# Side-chain swaps in a minibinder against SarZ

The site on SarZ, a bacterial HTH-type transcriptional regulator, posed a problem of mixed chemistry. A helix presented small and nonpolar residues, among them glycine, proline and leucine, with arginines, a lysine, threonines and acidic residues close by. A binder had to cover the nonpolar surface while leaving the charged and polar groups either a partner or access to water.

The target sequence was: MAQEYEQLKLENQLCFPLYACSRKIVNAYNPYLKPLGLTYTQYIVFMVLWENESVKVGQLGEILSLDAGTLTPLLKRLEKEGYVTRERSKEDERVTMICITEKGNQLKECCKDIPLKMTENGIPLTEKESKELYRLLYKILG

The starting minibinder, 75 residues long, was: GLEERYEDFLIRMYDRVEAYAERNGVDLDFVYLNGYPVLEELLAEDGLENDAEAYEREEAAEEVADAVLRRLFGQ

The predicted pose of the binder on its target:
């Protein structure tokens, strides 16, 4: 009989369901974001800016767990399209501030129902299960 | 300075990678999220992390973008 190793079975790998769920959930946004010309990563950048109006690039990267090198071209594209501005901080000229524009704020109205649609159609968890999953995921993120 | 030249290089390089993604129906998030680690690896392999003159060459962004695309899409 061929030797089997339980630790090598895919069903025993925590990394796989995390990977698969991440892709499934992110892809579920596409029907709602694609008509608006947005990617998921652009969408979560806007969610930060809608709450804060402006943030430091470094702070944005910490909030979203993204490298500054990943954010730089994405933010440049958003600036080119008129959604944000990139400005030097008055308090420290070495710091770049990302500020949302009126056009970027108006996008909020187009997106306001997306979280409700995702709750209805995307994630089959109870409120209690969602709360526990959030706790565990952020424990893993550190 | 070096940071400004690197940012200009990064933007030029990503213009080409983004154009490829748009032409081929690839999600831009895939290239943003996966492209930068690949870029860092390529620059480290060639010893170019701090070489401002390499970043100023007009063809450098195209060459690096092509290398990034090859690594991402298995050319």
């Amino acid at each position: 009989m061929a030797q089997e190793y339980e630790q090598l079975k895919l069903e025993n790998q925590l990394c796989f369901p995390l990977y698969a769920c991440s892709r499934k959930i992110v892809n579920a946004y596409n029907p709602y974001l694609k008509p608006l010309g947005l990617t998921y990563t652009q969408y979560i950048v806007f969610m930060v800016l809608w709450e804060n109006e402006s943030v430091k690039v470094g702070q944005l990267g910490e909030i979203l767990s993204l490298d500054a090198g990943t954010l730089t071209p994405l933010l440049k594209r958003l600036e080119k399209e008129g959604y944000v501005t990139r400005e030097r901080s008055k308090e420290d000229e070495r710091v770049t501030m990302i500020c949302i524009t009126e056009k970027g704020n108006q996008l909020k109205e187009c997106c306001k129902d997306i979280p409700l649609k995702m709750t209805e159609n995307g994630i089959p968890l109870t409120e209690k299960e969602s709360k526990e999953l959030y706790r565990l995921l952020y424990k893993i993120l550190g | 300075g070096l940071e400004e030249r690197y940012e200009d290089f990064l933007i030029r390089m990503y213009d080409r990678v983004e154009a490829y993604a748009e032409r081929n129906g690839v999600d831009l998030d895939f290239v943003y999220l996966n492209g930068y680690p690949v870029l860092e690896e390529l620059l480290a392999e060639d010893g170019l992390e701090n070489d401002a003159e390499a970043y100023e060459r007009e063809e450098a962004a195209e060459e690096v973008a092509d290398a990034v695309l090859r690594r991402l899409f298995g050319q």

All structures and effects described here came from computation, and none was measured in an experiment.

The starting binder met the site with its first two helices. From helix 1, Leu10, Ile11 and Tyr14 lay against the target helix carrying Gly69, Thr72, Pro73 and Lys76, while glutamates paired with target Arg86 and Arg77. From helix 2, Leu28, Tyr32 and Tyr36 added packing, and Asp29 hydrogen-bonded to the target around Thr39 and Thr41. Each variant was made from, and compared with, the best design up to that point, called the baseline.

Variant 1. A change was made to the binder: p.Leu42Ile. The predicted outcome for binding was an improvement. Position 42 lay in binder helix 2, and neither leucine nor isoleucine kept up a contact with the target. The two are isomers, with isoleucine branching closer to the backbone, so the swap may have adjusted the binder's own packing, but the contacts did not explain the gain. Ile42 was carried forward.

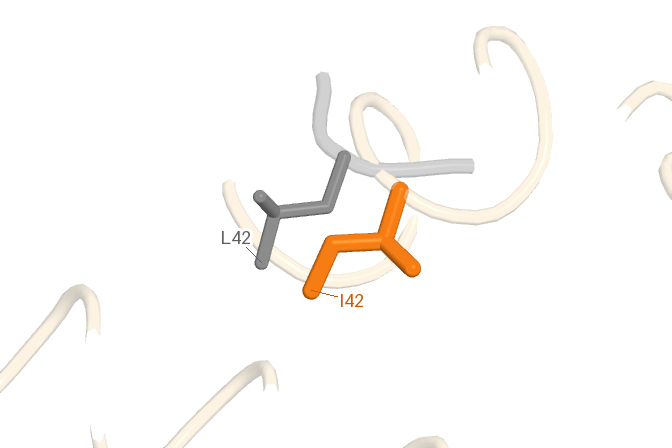
The site of p.Leu42Ile, with the old side chain gray and the new one orange; target residues, blue in close-ups, were too distant to be drawn here. Only one of the repeated predictions is pictured each time, with dashes for its possible hydrogen bonds; some don't hold up in repeat predictions, and the text doesn't count them.

Variant 2. Introduced into the binder, p.Tyr14Trp gave a predicted affinity that was severely compromised. Tyr14, in binder helix 1, had rested on target Pro73, a common pairing in which an aromatic face covers the proline ring. With tryptophan, the binder could not be placed reliably, so there were no new contacts to interpret. The larger ring may have been hard to accommodate in this particular baseline, and the swap was dropped.

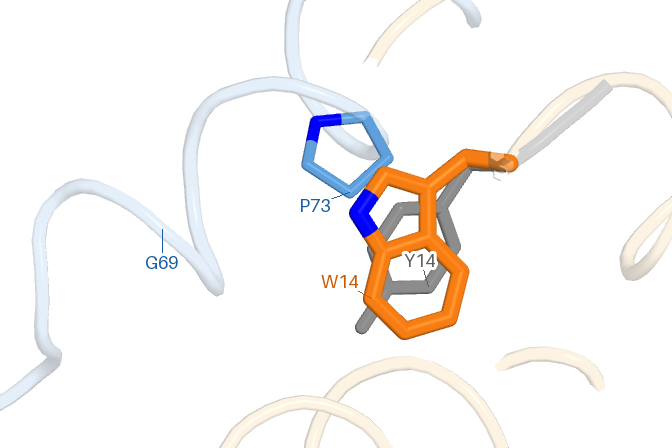
The p.Tyr14Trp swap beside target Gly69 and Pro73.

Variant 3. The swap p.Glu7Asn was worth a look, because it impaired modelled binding to the target. In the baseline, Glu7 of binder helix 1 lay against target Thr72 and formed salt bridges with Arg86 and Arg88 on a target strand. Asparagine, shorter and uncharged, only grazed Thr72, and binder Glu3 also lost its contact with target Arg94. The arginines probably needed a negative charge with enough reach to meet them. Glu7 stayed.

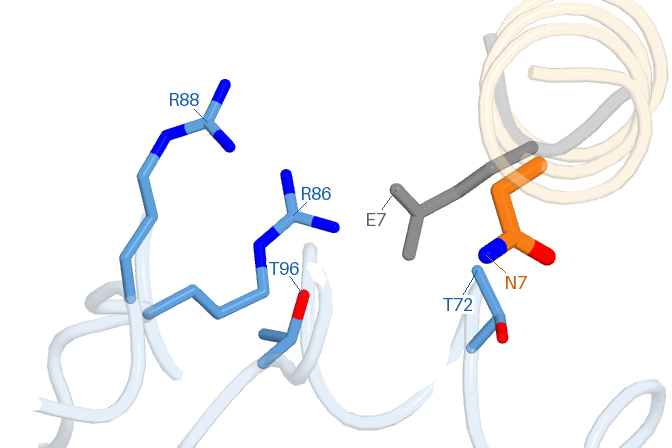
The p.Glu7Asn swap with target Thr72, Arg86, Arg88 and Thr96.

Variant 4. With p.Tyr14Leu, the predicted association of binder and target deteriorated sharply. The tyrosine's packing against target Pro73 gave way to a complex with no dependable arrangement. Leucine is hydrophobic but has no flat ring, which suggested that nonpolar character alone was not enough over this proline. The baseline kept Tyr14.

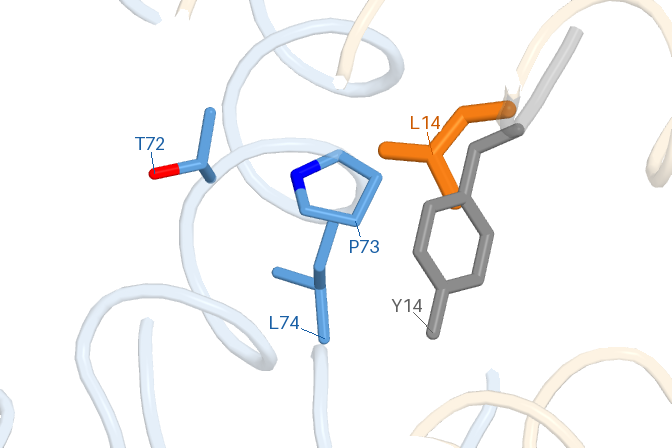
The p.Tyr14Leu variant laid onto the earlier design's pose, with target Thr72, Pro73 and Leu74.

Variant 5. As far as computed binding went, p.Ile11Thr was detrimental. Ile11, in binder helix 1, had nestled against target Thr72 and Lys76, whereas threonine only brushed Lys76. Contacts of binder Glu3 with target Arg94 and of binder Tyr36 with target Asp67 also disappeared. A lysine offers a long hydrocarbon stem beneath its charge, and the smaller, more polar threonine probably covered that surface less well. The swap was not kept.

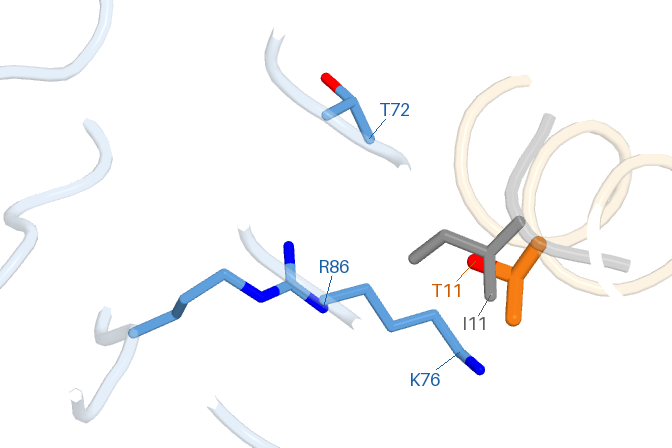
The p.Ile11Thr swap with target Thr72, Lys76 and Arg86.

Variant 6. The binder received p.Asp27Asn, and the predicted outcome for binding was essentially no change. This residue sat in a binder loop and, with or without its charge, made only glancing contact with target Thr39. Elsewhere, a backbone hydrogen bond appeared between binder Tyr32 and target Thr70, while binder Glu3 left target Arg94. The charge at this peripheral position seemed to matter little, and the baseline stood.

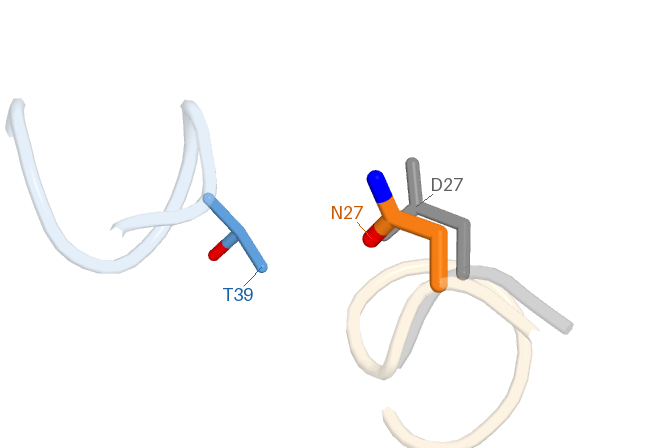
The p.Asp27Asn swap next to target Thr39.

Variant 7. Introduced into the binder, p.Met13Val gave a predicted affinity that was improved. Although position 13 adjoined Tyr14 in binder helix 1, neither methionine nor valine engaged the target consistently. Exchanging a long, flexible side chain for a compact one may have changed how the helix sat within the binder, though no target contact accounted for the result. Val13 joined Ile42 in the baseline.

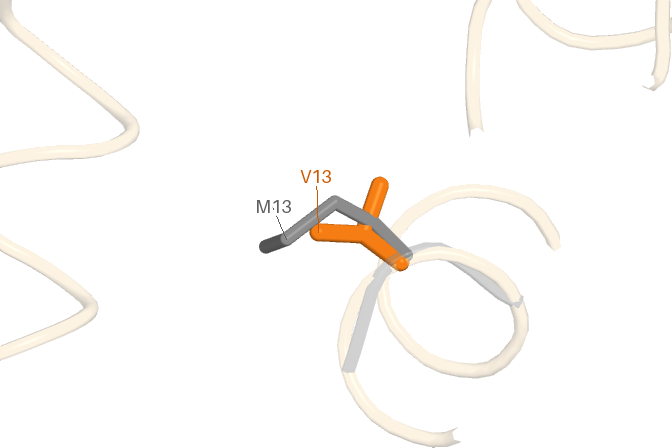
The p.Met13Val swap, with no target residue near enough to be drawn.

Variant 8. The swap p.Tyr36Arg deserved a look, because it greatly impaired predicted binding. Tyr36, in binder helix 2, had lain over target Asp67 and Gly69. Arginine still touched Gly69 and formed a salt bridge with Asp67, but binder Glu7 lost its bridge to target Arg88. Glycine leaves the backbone exposed, and a flat ring probably covered that spot better than a flexible, charged chain. A new salt bridge was thus no guarantee of a better design, and Tyr36 stayed.

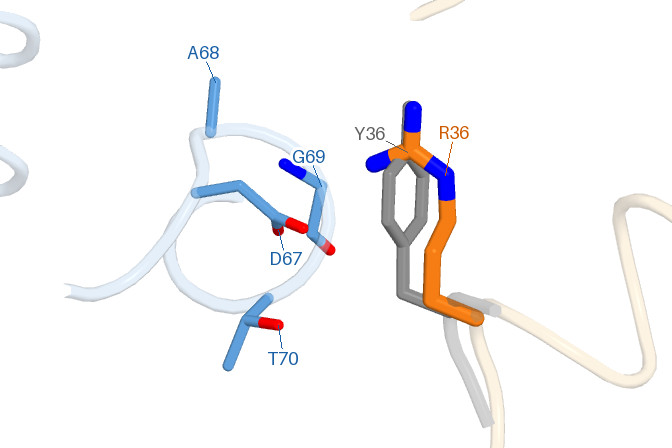
The p.Tyr36Arg swap with target Asp67, Ala68, Gly69 and Thr70.

Variant 9. With p.Leu39Phe, the modelled association of binder and target seemed to improve. Neither side chain at this position in binder helix 2 had a lasting contact with the target. Other residues gained packing, however: binder Leu10 against target Gly69 and Pro73, and binder Tyr36 against target Thr70. The larger phenylalanine may have supported these interface side chains from within the binder. Phe39 was carried forward with Val13 and Ile42.

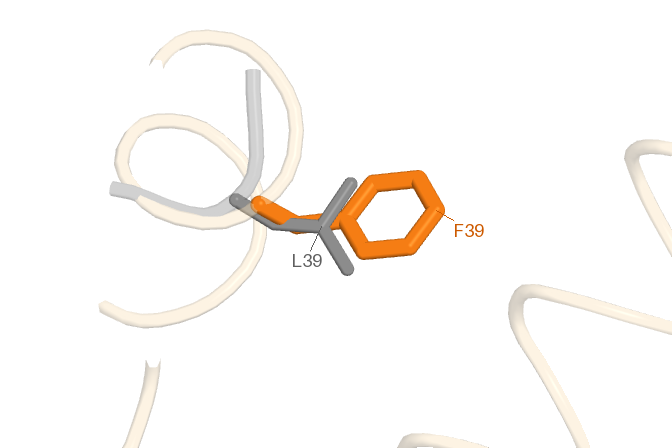
The p.Leu39Phe swap, with no target residue within drawing distance.

Variant 10. As far as predicted binding went, p.Tyr36Ser was highly detrimental. Binder Tyr36 by now spanned target Asp67, Gly69 and Thr70, and the serine variant yielded no trustworthy placement on the target. Serine retained a hydroxyl but gave up the ring and its reach. Taken with the arginine variant, this pointed to the broad aromatic surface as the useful feature. The swap was set aside.

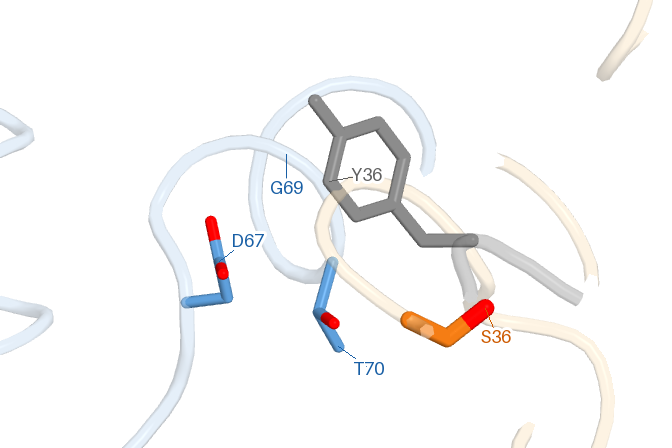
The p.Tyr36Ser variant laid onto the earlier design's pose, with target Asp67, Gly69 and Thr70.

Variant 11. A change was made to the updated binder: p.Tyr14Trp once more. The predicted outcome for binding was little or no change. Tryptophan rested on target Pro73 as tyrosine had, although binder Glu7 lost its salt bridge to target Arg86. The baseline differed from that of variant 2 by p.Met13Val/p.Leu39Phe, which may have helped accommodate the larger ring, but neither swap could be credited alone. The same swap could evidently fare very differently in different surroundings. Tyr14 was retained.

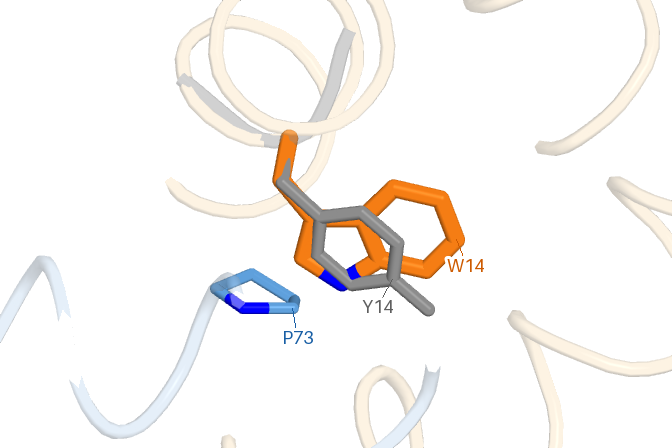
The p.Tyr14Trp swap beside target Pro73.

Variant 12. Introduced into the binder, p.Glu40Lys gave a computed affinity that was roughly conserved. Glu40, in binder helix 2, had been near the like charge of target Asp67 in the starting design, but had no persistent target contact in this baseline. Lysine only skimmed Asp67. So marginal a meeting of opposite charges, probably screened by water, seemed to add little, and the baseline was unchanged.

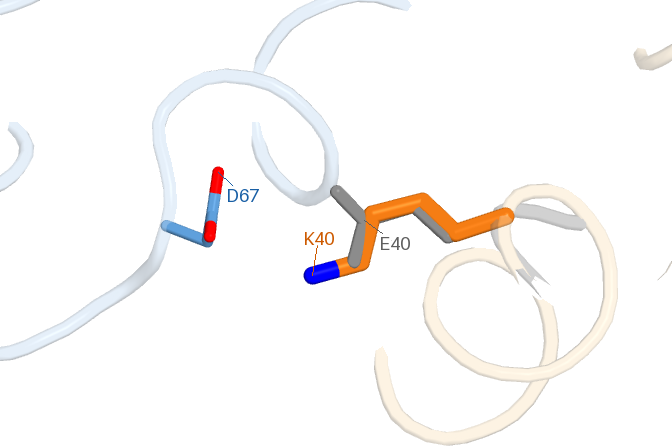
The p.Glu40Lys swap with target Asp67.

Variant 13. The swap p.Tyr55Leu was worth a look, because it hardly moved predicted binding. Position 55 belonged to binder helix 3, outside the interface, and neither residue held a contact with the target. Unlike the same exchange at binder position 14, this one removed a ring that covered nothing on SarZ, which probably explained the tolerance. It was not carried forward.

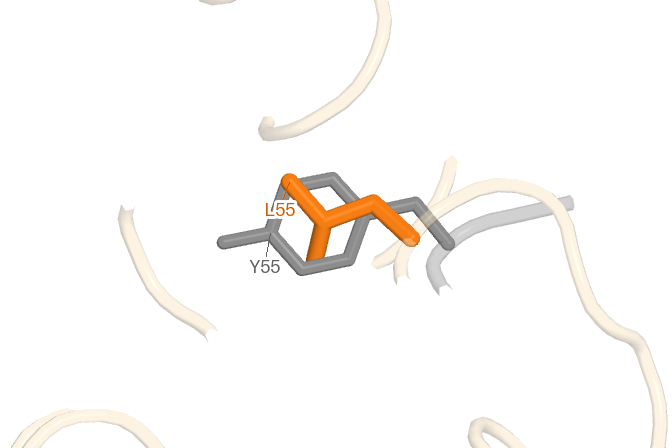
The p.Tyr55Leu swap, with no target residue close enough to appear.

Variant 14. With p.Glu18Arg, the predicted association with the target deteriorated markedly. Glu18, in binder helix 1, had formed a salt bridge with target Arg77. The new arginine still lay against Arg77, but brought positive charge next to positive charge. Binder Leu28 also came away from Arg77, and binder Tyr32 from target Pro73. Repulsion in place of attraction had probably disturbed the neighboring packing as well. Glu18 stayed.

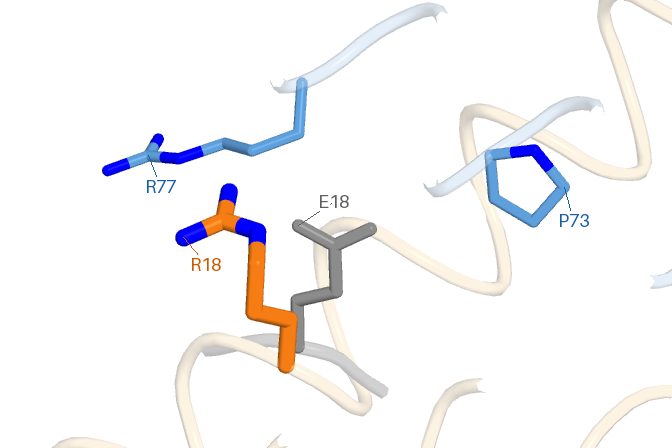
The p.Glu18Arg swap with target Pro73 and Arg77.

Variant 15. For modelled binding to the target, p.Asp29Asn was strongly detrimental. Asp29, in binder helix 2, had fitted against target Thr39 and Thr41, hydrogen-bonding to both and to the Thr41 backbone. Asparagine kept the bonds to Thr41 and still touched Thr39, but lost the Thr39 hydrogen bond and the close fit against Thr41. Binder Glu4, Leu28 and Tyr32 also parted from target Arg88, Arg77 and Pro73, respectively. A carboxylate accepts hydrogen bonds at both oxygens, whereas an amide replaces one with a donor, probably a poor match for this cluster of hydroxyl and backbone groups. Asp29 was kept.

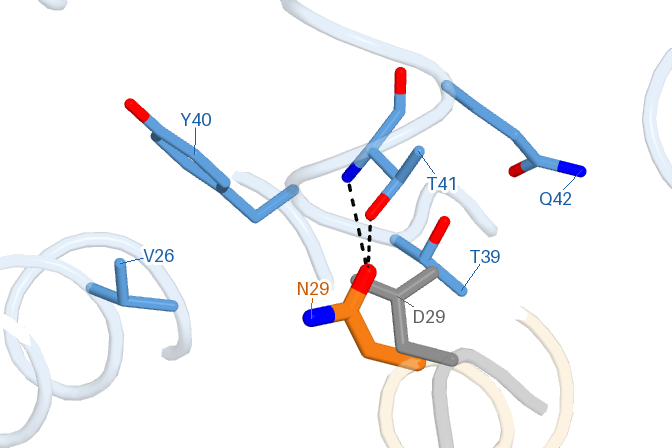
The p.Asp29Asn swap with target Val26, Thr39, Tyr40, Thr41 and Gln42.

Variant 16. The binder was changed by p.Leu33Val, and the predicted outcome for binding was a steep decline. Leu33, in binder helix 2, had only lightly touched target Thr41, Leu66 and Thr70. Valine no longer reached Leu66, and binder Glu3 and Glu4 lost their respective contacts with target Arg94 and Arg88. Such light contacts hardly explained so large an effect. Leucine may have filled space that a shorter residue could not, and it also favors a helix more than valine does. The swap was dropped.

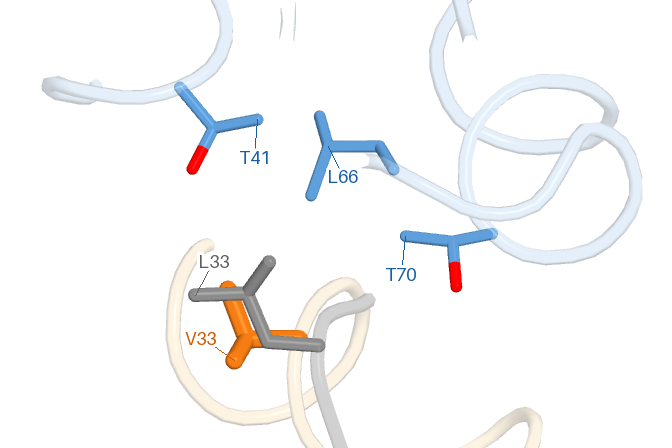
The p.Leu33Val swap with target Thr41, Leu66 and Thr70.

Variant 17. Introduced at the same position, p.Leu33Ser gave a predicted affinity that was badly compromised. Serine maintained none of leucine's light contacts. Binder Glu7 also lost its salt bridge to target Arg86, and packing was lost between binder Asp29 and target Thr41 and between binder Tyr32 and target Pro73. Since a nonpolar and a polar replacement both fared poorly, leucine's length or its support of the helix seemed to matter beyond hydrophobicity alone. Leu33 remained.

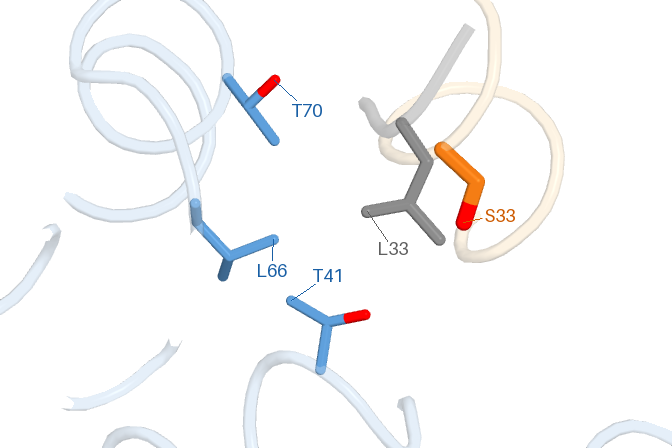
The p.Leu33Ser swap with target Thr41, Leu66 and Thr70.

Variant 18. The swap p.Ile11Met merited a look, because it severely impaired computed binding. Binder Ile11 had lain against target Thr72 and Lys76, and methionine kept Lys76 but traded Thr72 for Pro73. Binder Glu3, Glu4 and Leu10 lost their packing with target Arg94, Arg88 and Gly69, respectively. Together with the threonine variant, this suggested that both shape and chemistry counted: threonine was branched but polar, and methionine nonpolar but long and flexible. Ile11 was retained.

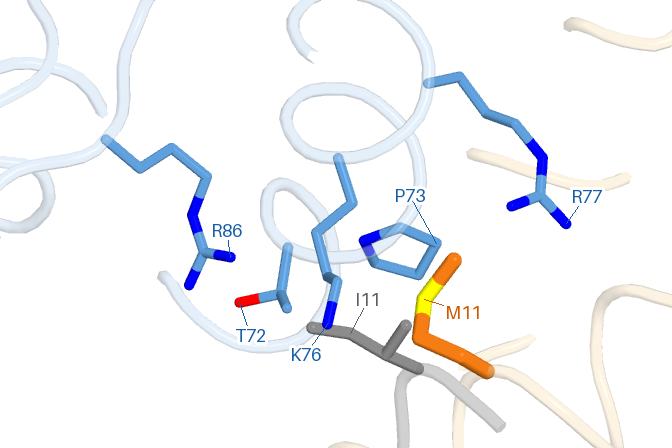
The p.Ile11Met swap with target Thr72, Pro73, Lys76, Arg77 and Arg86.

Variant 19. With p.Tyr32Ile, the modelled association with the target seemed to deteriorate. Tyr32, in binder helix 2, had covered target Pro73 and Leu74, whereas isoleucine reached only Leu74. Binder Leu28 gained a contact with target Thr39, and binder Glu4 lost its contact with target Arg88. The aromatic ring probably spanned this nonpolar patch better than a compact aliphatic side chain could. The baseline kept Tyr32.

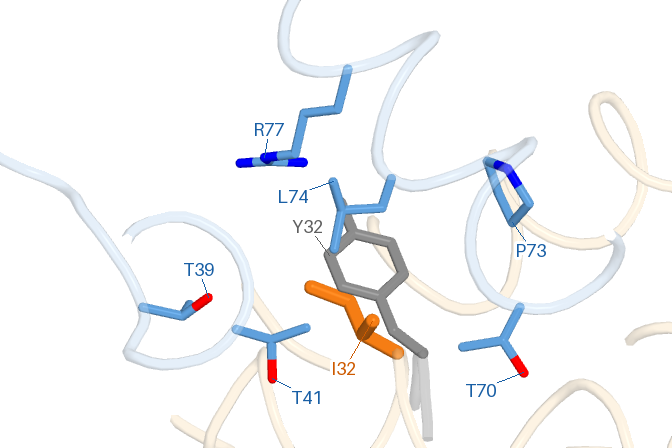
The p.Tyr32Ile swap with target Thr39, Thr41, Thr70, Pro73, Leu74 and Arg77.

The best design overall carried p.Met13Val/p.Leu39Phe/p.Leu42Ile. Its predicted binding was far better than that of the start, and its interface was modelled with confidence.

Its sequence was: GLEERYEDFLIRVYDRVEAYAERNGVDLDFVYLNGYPVFEEILAEDGLENDAEAYEREEAAEEVADAVLRRLFGQ

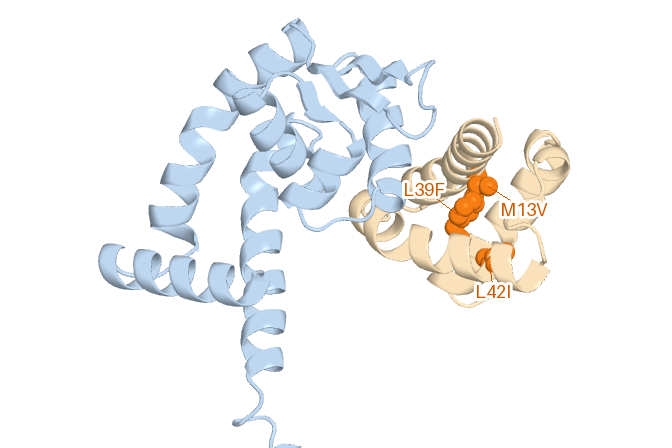
The whole final complex, with the target pale blue, the binder pale orange and the side chains changed by p.Met13Val/p.Leu39Phe/p.Leu42Ile as orange spheres.

The predictions favored a binder that covered the target from Asp67 to Arg77 with well-fitted aromatic and nonpolar side chains. That meant rings at binder position 14 over target Pro73, at 32 over Pro73 and Leu74, and at 36 over Asp67, Gly69 and Thr70. They also favored isoleucine at binder position 11 and leucine at 33, with Leu10 and Leu28 contributing packing that no swap tested directly. Around this center they favored carboxylates: binder Glu7 for target Arg86 and Arg88, binder Glu18 (alongside the untested Glu22) for target Arg77, and binder Asp29 for target Thr39 and Thr41.

The predictions disfavored neutralizing or reversing the acids at binder positions 7, 18 and 29, removing the interface rings, shortening Leu33, and making Ile11 polar or flexible. Tryptophan at 14 was tolerated in only one of two backgrounds, while the swaps at 27, 40 and 55 made little difference. Every predicted gain came from a hydrophobic swap at a position with no sustained target contact, so the favored course was to preserve the side chains that met SarZ and adjust the binder's packing around them.